A phenylalanine on one of the target's helices sits in the middle of this site, with greasy side chains around it and a pair of arginines off to one side. The target is an SCP2 sterol-binding domain-containing protein from an unclassified Phenylobacterium, possibly just one domain of it, and the binder is a 70-residue minibinder. Nothing here is measured in a lab: the structures are predicted, and each effect is called from a model's assessment of the interface.

Target sequence: MKTTSSGDSAIFTEPTKWASMRGHAPGLEDIVGRLRLQVAGVDAGVLKVESGAVEILPEGDASALMAVDSQATLLSVLGGDTHPFVAFLQGRLRLEGDRALALRIGFGLQAGSPWSGLTPGS

Starting binder: RRRLRRAHRILRHRRFIGGLEIEAEVYFDKDGNVIDFRWLNPENARRLTGENLEQYMDDLRADVKEFLAQ

In silico complex, binder last:
Amino acid sequence: MKTTSSGDSAIFTEPTKWASMRGHAPGLEDIVGRLRLQVAGVDAGVLKVESGAVEILPEGDASALMAVDSQATLLSVLGGDTHPFVAFLQGRLRLEGDRALALRIGFGLQAGSPWSGLTPGS
Amino acid sequence: RRRLRRAHRILRHRRFIGGLEIEAEVYFDKDGNVIDFRWLNPENARRLTGENLEQYMDDLRADVKEFLAQ
């Protein structure tokens, strides 16, 4: 789970991994917005949603923030394997800014995610 | 979601916020860890915004704490 010696960079320091983070999420077809992702206080990219089309960008503006304690937590929430409120109640996830947008994105991924099953070593 | 087989206790959580009836279930293992969460009326949950959402999140956290203290 730990990153390499490239410092405190988030899970998306490798360009090819960003390219693989595109897809379609059927639960997000009525959503347009961008969600900043942070792992352990370090920026991990911006999740862009355009009417079901999803993409993780290395940077950019966002109106909402989802901050999680670890890469494993982030991948589990993005993959639709862990409801964001489970992580929230466990103290492993925090939402800031447009929290409703962040929650709707996390909730919508529960209905299907192009990132299901992403883990280091999976 | 394949975690429901491990649930030991379930909290049925119901609130009326902003004219919306919100129902959810929180699932716990035998050690009291939260292991799953499910909206029972997800259409209403999607309409929680702003101040109502913050109140709901505070209420949910407090209700879970109270439930586990029993």

That phenylalanine is the target's F85, and every residue named here above position 80 belongs to the target. The binder initially surrounds F85 with F37 and W39 from its third strand and Y56, M57 and L60 from its second helix. Its V26, V34, L60 and V64 cover the target's L89, while L53 and E54 reach R99. Each mutant is built on the best design so far, the incumbent, and compared with it.

With W39→L + P42→D + Y56→F in place, predicted binding falls. W39 hydrogen-bonds to the target's H83 and lies against F85 and F107, whereas leucine keeps only F107. F56 still meets F85, and position 42 in the first helix has no steady contact either way. Losing the broad indole is the likeliest cause, though the edits aren't separated.

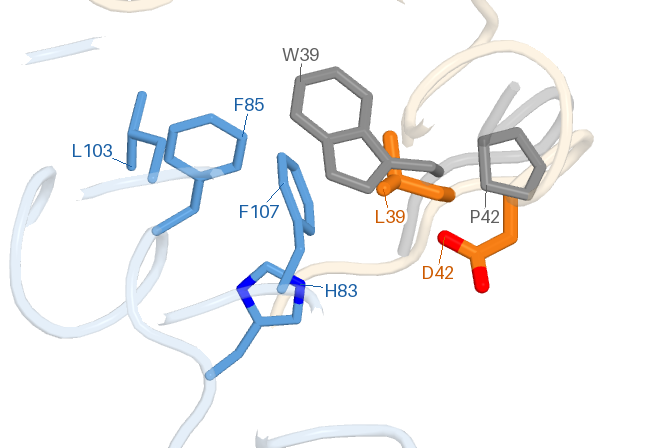
W39→L and P42→D near the target's H83, F85, L103 and F107, with old side chains gray, new ones orange and target residues blue. The close-ups each come from a single predicted structure, whose polar contacts are dashed; the text follows the consensus of the predictions, so the two can differ.

The E66→A mutant is set against the incumbent, and its predicted binding is indistinguishable. Neither side chain at this spot on the second helix engages the target, so the charge seems dispensable. The starting design stays.

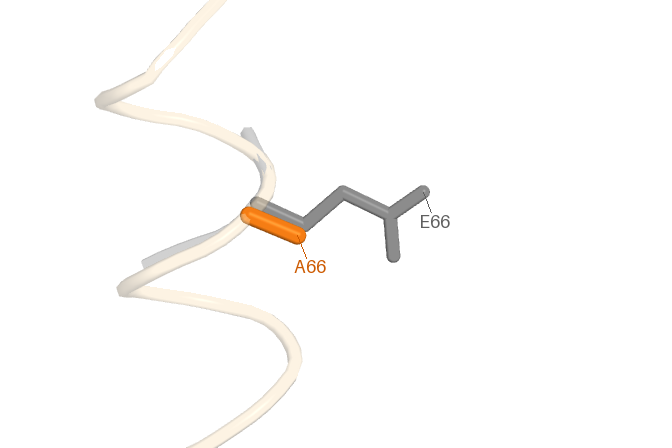
E66→A, with no target residue close enough to be drawn.

The binder with E21→D + E54→D is predicted to outbind the incumbent, and takes its place. D54 keeps the salt bridge to the target's R99 but, being a methylene shorter, gives up the packing against it. Position 21, on the second strand, makes no steady contact before or after. The contacts don't explain the gain, and neither edit can claim it alone.

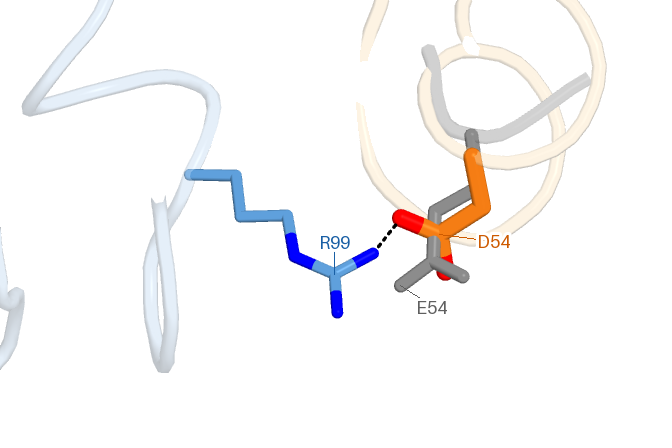
E54→D beside the target's R99.

With I35→M + P42→V in place, modelled binding stays level. Position 35 on the third strand only grazes the target's V86 with either side chain. V42 adds a hydrophobic contact with F107, but to no net benefit, so neither edit is kept.

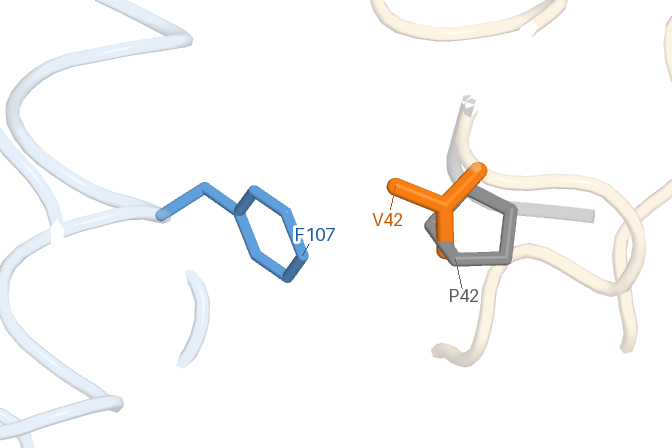
P42→V beside the target's F107.

Set against the incumbent, D36→H + F37→V gives far inferior predicted binding. F37 rests on the target's H83 and F85, while the smaller valine leaves both and meets V86. H36 loses the aspartate's faint touch on V86, and W39's hydrogen bond to H83 disappears. Removing the ring from the center of the interface probably does most of the damage.

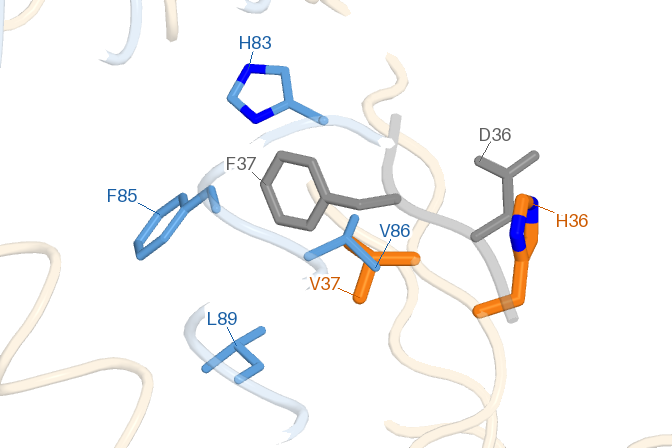
F37→V and D36→H near the target's H83, F85, V86 and L89.

The binder with R46→M is expected to outbind the incumbent. R46, in the first helix, merely brushes the target's R104 and F107, whereas methionine settles against both and against L103. A flexible, uncharged chain plausibly suits this greasy patch, and it avoids putting a positive charge beside R104. W39 also gains L103 and loses its hydrogen bond to H83, so that bond is evidently not essential. M46 is carried forward alongside D21 and D54.

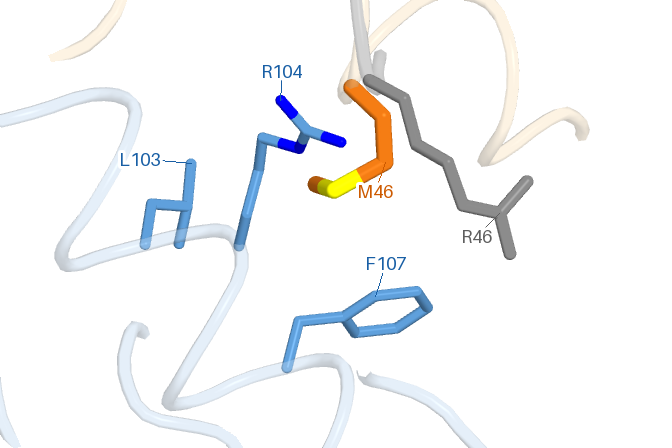
R46→M with the target's L103, R104 and F107.

With V34→I + L53→R + R61→Q in place, predicted binding falls sharply. The model can't place this mutant reliably, so only the old contacts are available. V34, in a loop, covers the target's V86 and L89 and makes a backbone hydrogen bond to Q90. L53 lies against R99 and A100, and R61 leans on F88 and hydrogen-bonds to its backbone. An arginine at 53, next to R99, is a reasonable suspect, but any of the edits could contribute.

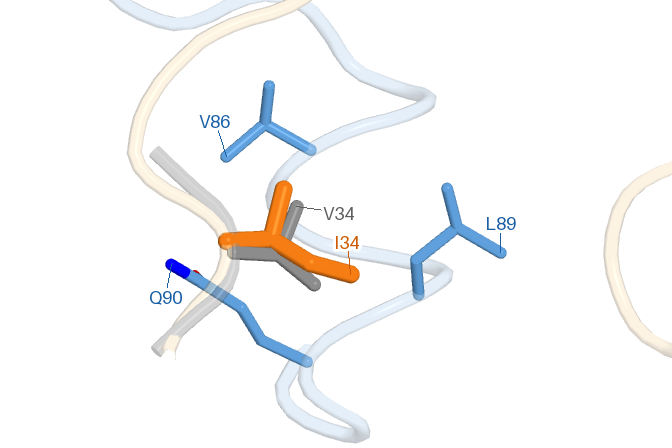
V34→I near the target's V86, L89 and Q90.

The F37→I + R61→W mutant comes out far inferior to the incumbent in predicted binding. Isoleucine only skims the target's H83, F85, V86 and L89. W61 spreads over F88, L89 and G91 but lacks the arginine's hydrogen bond. Farther away, W39 and M46 lose L103, and P42 loses the contact it has by now with F107. I'd infer that a branched aliphatic chain can't replace the flat ring at 37, even with added bulk elsewhere.

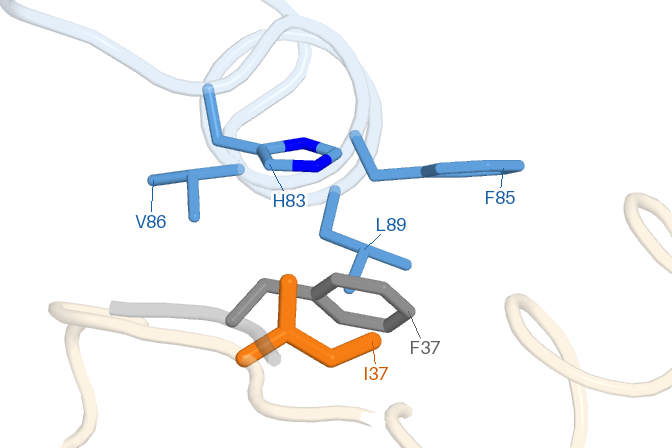
F37→I among the target's H83, F85, V86 and L89.

The binder with F37→E + L60→K is predicted to underperform the incumbent badly. E37 makes only glancing contacts with the target's F85, V86 and L89, and K60 keeps L89 but lets go of F85. W39 and M46 again lose L103. Both edits put charges against a hydrophobic surface, where shedding their water is probably costly.

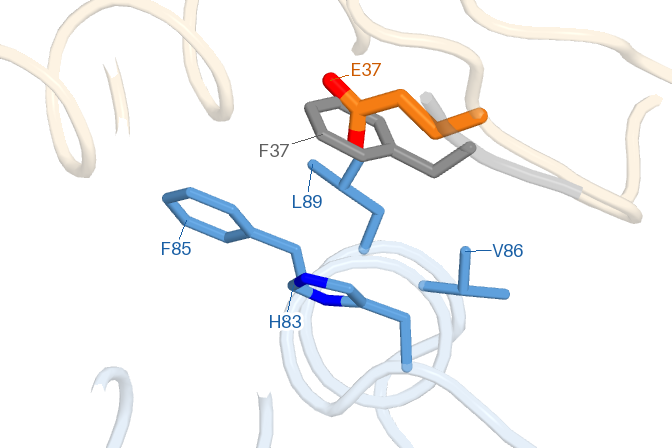
F37→E among the target's H83, F85, V86 and L89.

With V26→L + L60→I in place, computed binding drops steeply. Although larger, L26 on the second strand hardly reaches the target's L89, and I60 keeps F85 but loses L89. V34 picks up packing against Q90, while M46 loses L103. Both edits preserve hydrophobicity, which suggests that the fit around L89 depends on exact side-chain shape.

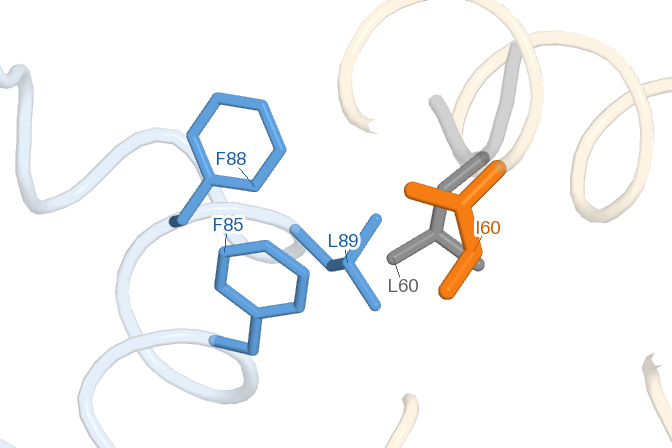
L60→I with the target's F85, F88 and L89.

Compared with the incumbent, R61→K gives indistinguishable predicted binding and isn't kept. Lysine still lies along the target's F88 but makes no hydrogen bond to its backbone. Apparently that bond adds little, and a long chain with a positive tip is enough.

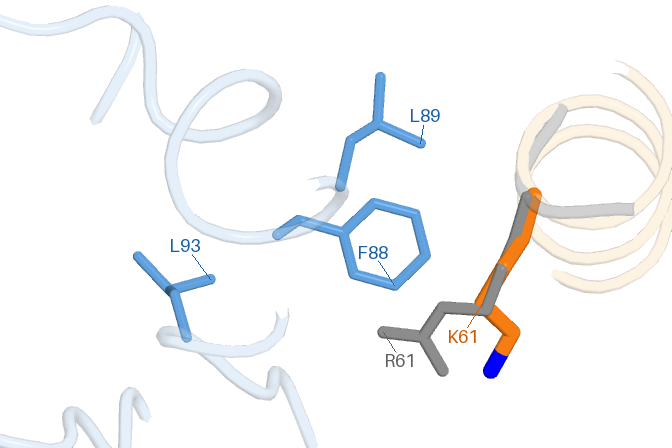
R61→K near the target's F88, L89 and L93.

The binder with I35→M + F37→Y is expected to underperform the incumbent. Y37 keeps the target's H83 and F85, and M35 still just grazes V86, but M46 loses L103 and the binder's T49 loses A100. Since M35 also appears in a neutral mutant, suspicion falls on the tyrosine hydroxyl, which may nudge the binder out of position. The loss is milder than in the mutants with no ring at 37.

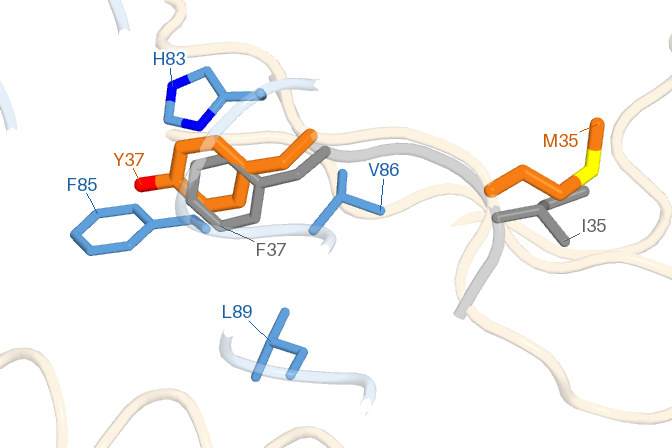
F37→Y and I35→M near the target's H83, F85, V86 and L89.

With P42→A + D54→S + Y56→E in place, predicted binding falls. A42 retains only a trace of the contact with the target's F107, S54 can't form the salt bridge to R99, and E56 no longer meets F85. W39 also comes away from H83 and L103. Each edit weakens a contact, so the blame can't be divided.

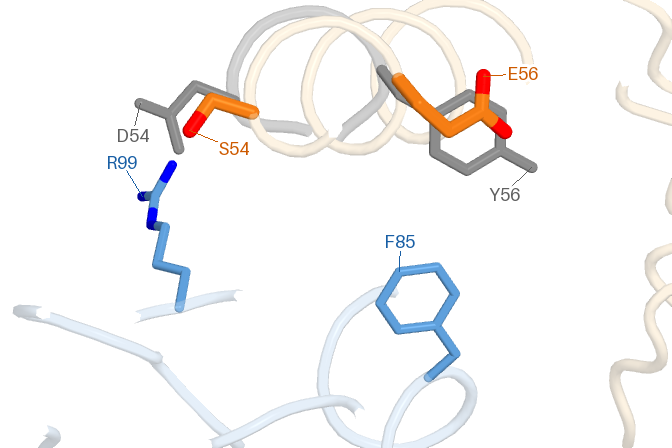
D54→S and Y56→E with the target's F85 and R99.

The M46→R + D54→E + M57→A mutant is set against the incumbent, and its predicted binding is superior. It becomes the incumbent, although two of its edits undo earlier changes. A57 still contacts the target's F85 and F88. E54 trades the salt bridge for packing against R99 and A100 and hydrogen bonds to their backbone, despite the like charge of D98 nearby.

R46 gives up methionine's packing, but its backbone, with those of A45 and L48, now hydrogen-bonds to the target's R104, which L53 also contacts. W39 loses H83 and L103, and P42 loses F107. My reading is that the small residue at 57 lets the binder reseat itself, so that 46 contributes through its backbone. No mutant tests M57→A alone, however.

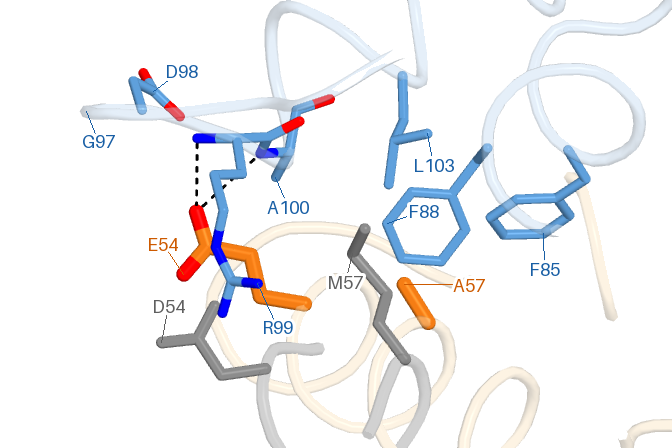
D54→E and M57→A near the target's F85, F88, D98, R99 and A100.

The binder with L53→S + E54→K + L60→I is predicted to fall far short of the incumbent. No trustworthy arrangement of the complex emerges. In the incumbent, L53 nestles among the target's A100, L103, R104 and F107, E54 bonds to the backbone of R99 and A100, and L60 spans F85 and L89. Serine is presumably too small and polar for its spot, lysine brings positive charge toward R99, and I60 has already featured in a large loss.

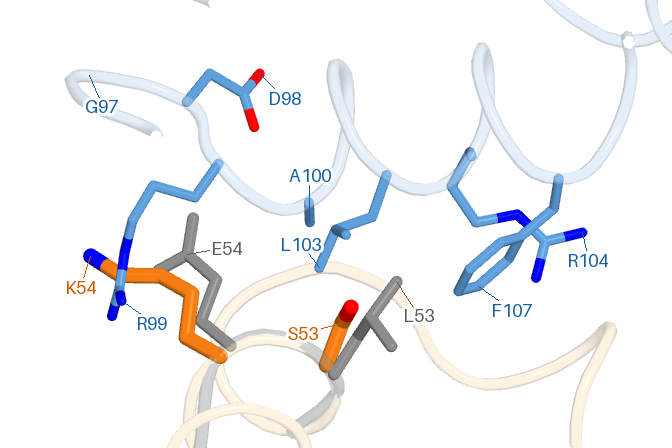
L53→S and E54→K, laid onto the incumbent's pose, near the target's R99, A100, L103, R104 and F107.

With R1→H + G50→Y + D58→Q in place, modelled binding falls a long way. H1 loses the N-terminal arginine's hydrogen bond to the target's Q110, and Q58 loses the salt bridge that D58 makes with R99 in the incumbent. Y50 presses against A100 where a loop glycine scarcely reached it. E54 takes over the salt bridge and leaves D98, but V26 loses L89 and A45 loses its bond to R104. The bulky tyrosine may be levering the binder away, though the lost polar contacts could matter as much.

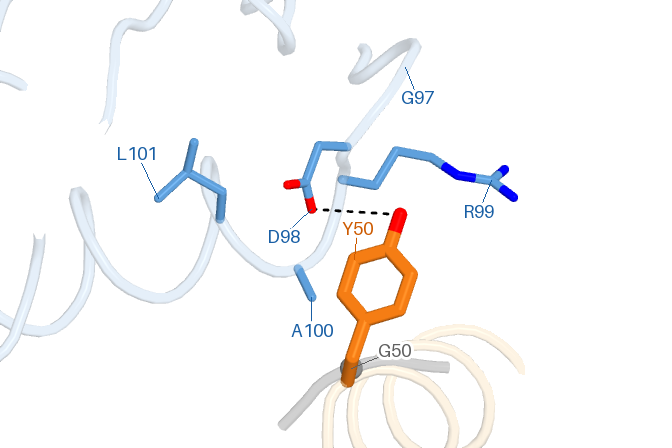
G50→Y near the target's D98, R99, A100 and L101.

Against the incumbent, A45→G + E54→Y + A57→G gives far inferior predicted binding. G45 loses the backbone bond to the target's R104 and only brushes F107. Y54 holds on to R99 but not A100, and G57 is left with little contact to F85 or F88. The V26 contact with L89 and the D58 salt bridge also go. Glycine tends to loosen helices, and here each helix receives one, which may compound the lost contacts.

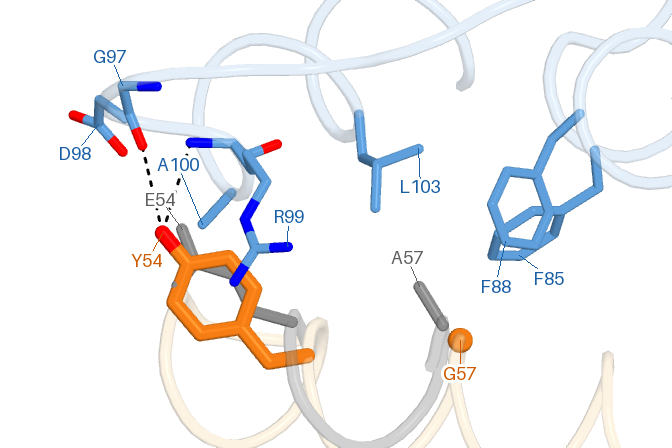
E54→Y and A57→G near the target's F85, F88, R99 and A100.

The best design overall is therefore the one from M46→R + D54→E + M57→A. With the reversions, it differs from the start only by E21→D + M57→A, yet it is predicted to bind far better, with a confidently modelled interface.

Final binder: RRRLRRAHRILRHRRFIGGLDIEAEVYFDKDGNVIDFRWLNPENARRLTGENLEQYADDLRADVKEFLAQ

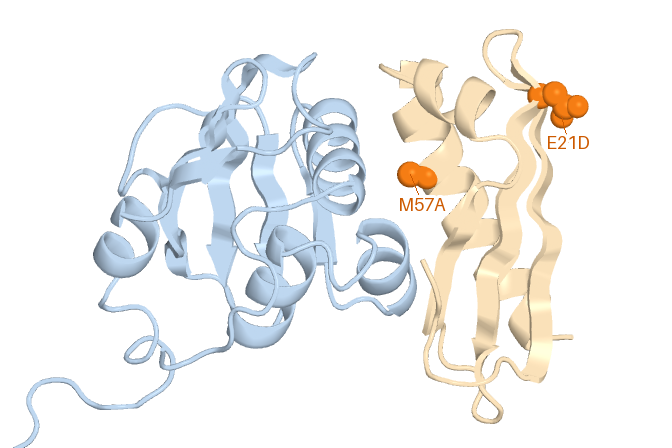
The final complex, with the target pale blue, the binder pale orange and the side chains that differ from the start as orange spheres.

The predictions favor a closely fitted hydrophobic cover over the target's F85, F88 and L89. On the binder, that means phenylalanine at 37, the aromatics W39 and Y56, leucine at 60, and valines at 26, 34 and 64. Alanine at 57 belongs to the best combination, and arginine or lysine serves at 61.

Toward the target's R99 and R104, they favor leucine at 53, acidic residues at 54 and 58, and backbone hydrogen bonds from 45, 46 and 48. Methionine helps at 46 in the earlier arrangement, but is untested alongside A57.

The changes to avoid, bearing in mind that all come from combined edits, are replacing F37, burying charge near F85, reshaping the side chains around L89, bringing positive charge toward R99, adding bulk at 50 and putting glycine into the helices. Positions 35 and 66 look tolerant of the substitutions tried.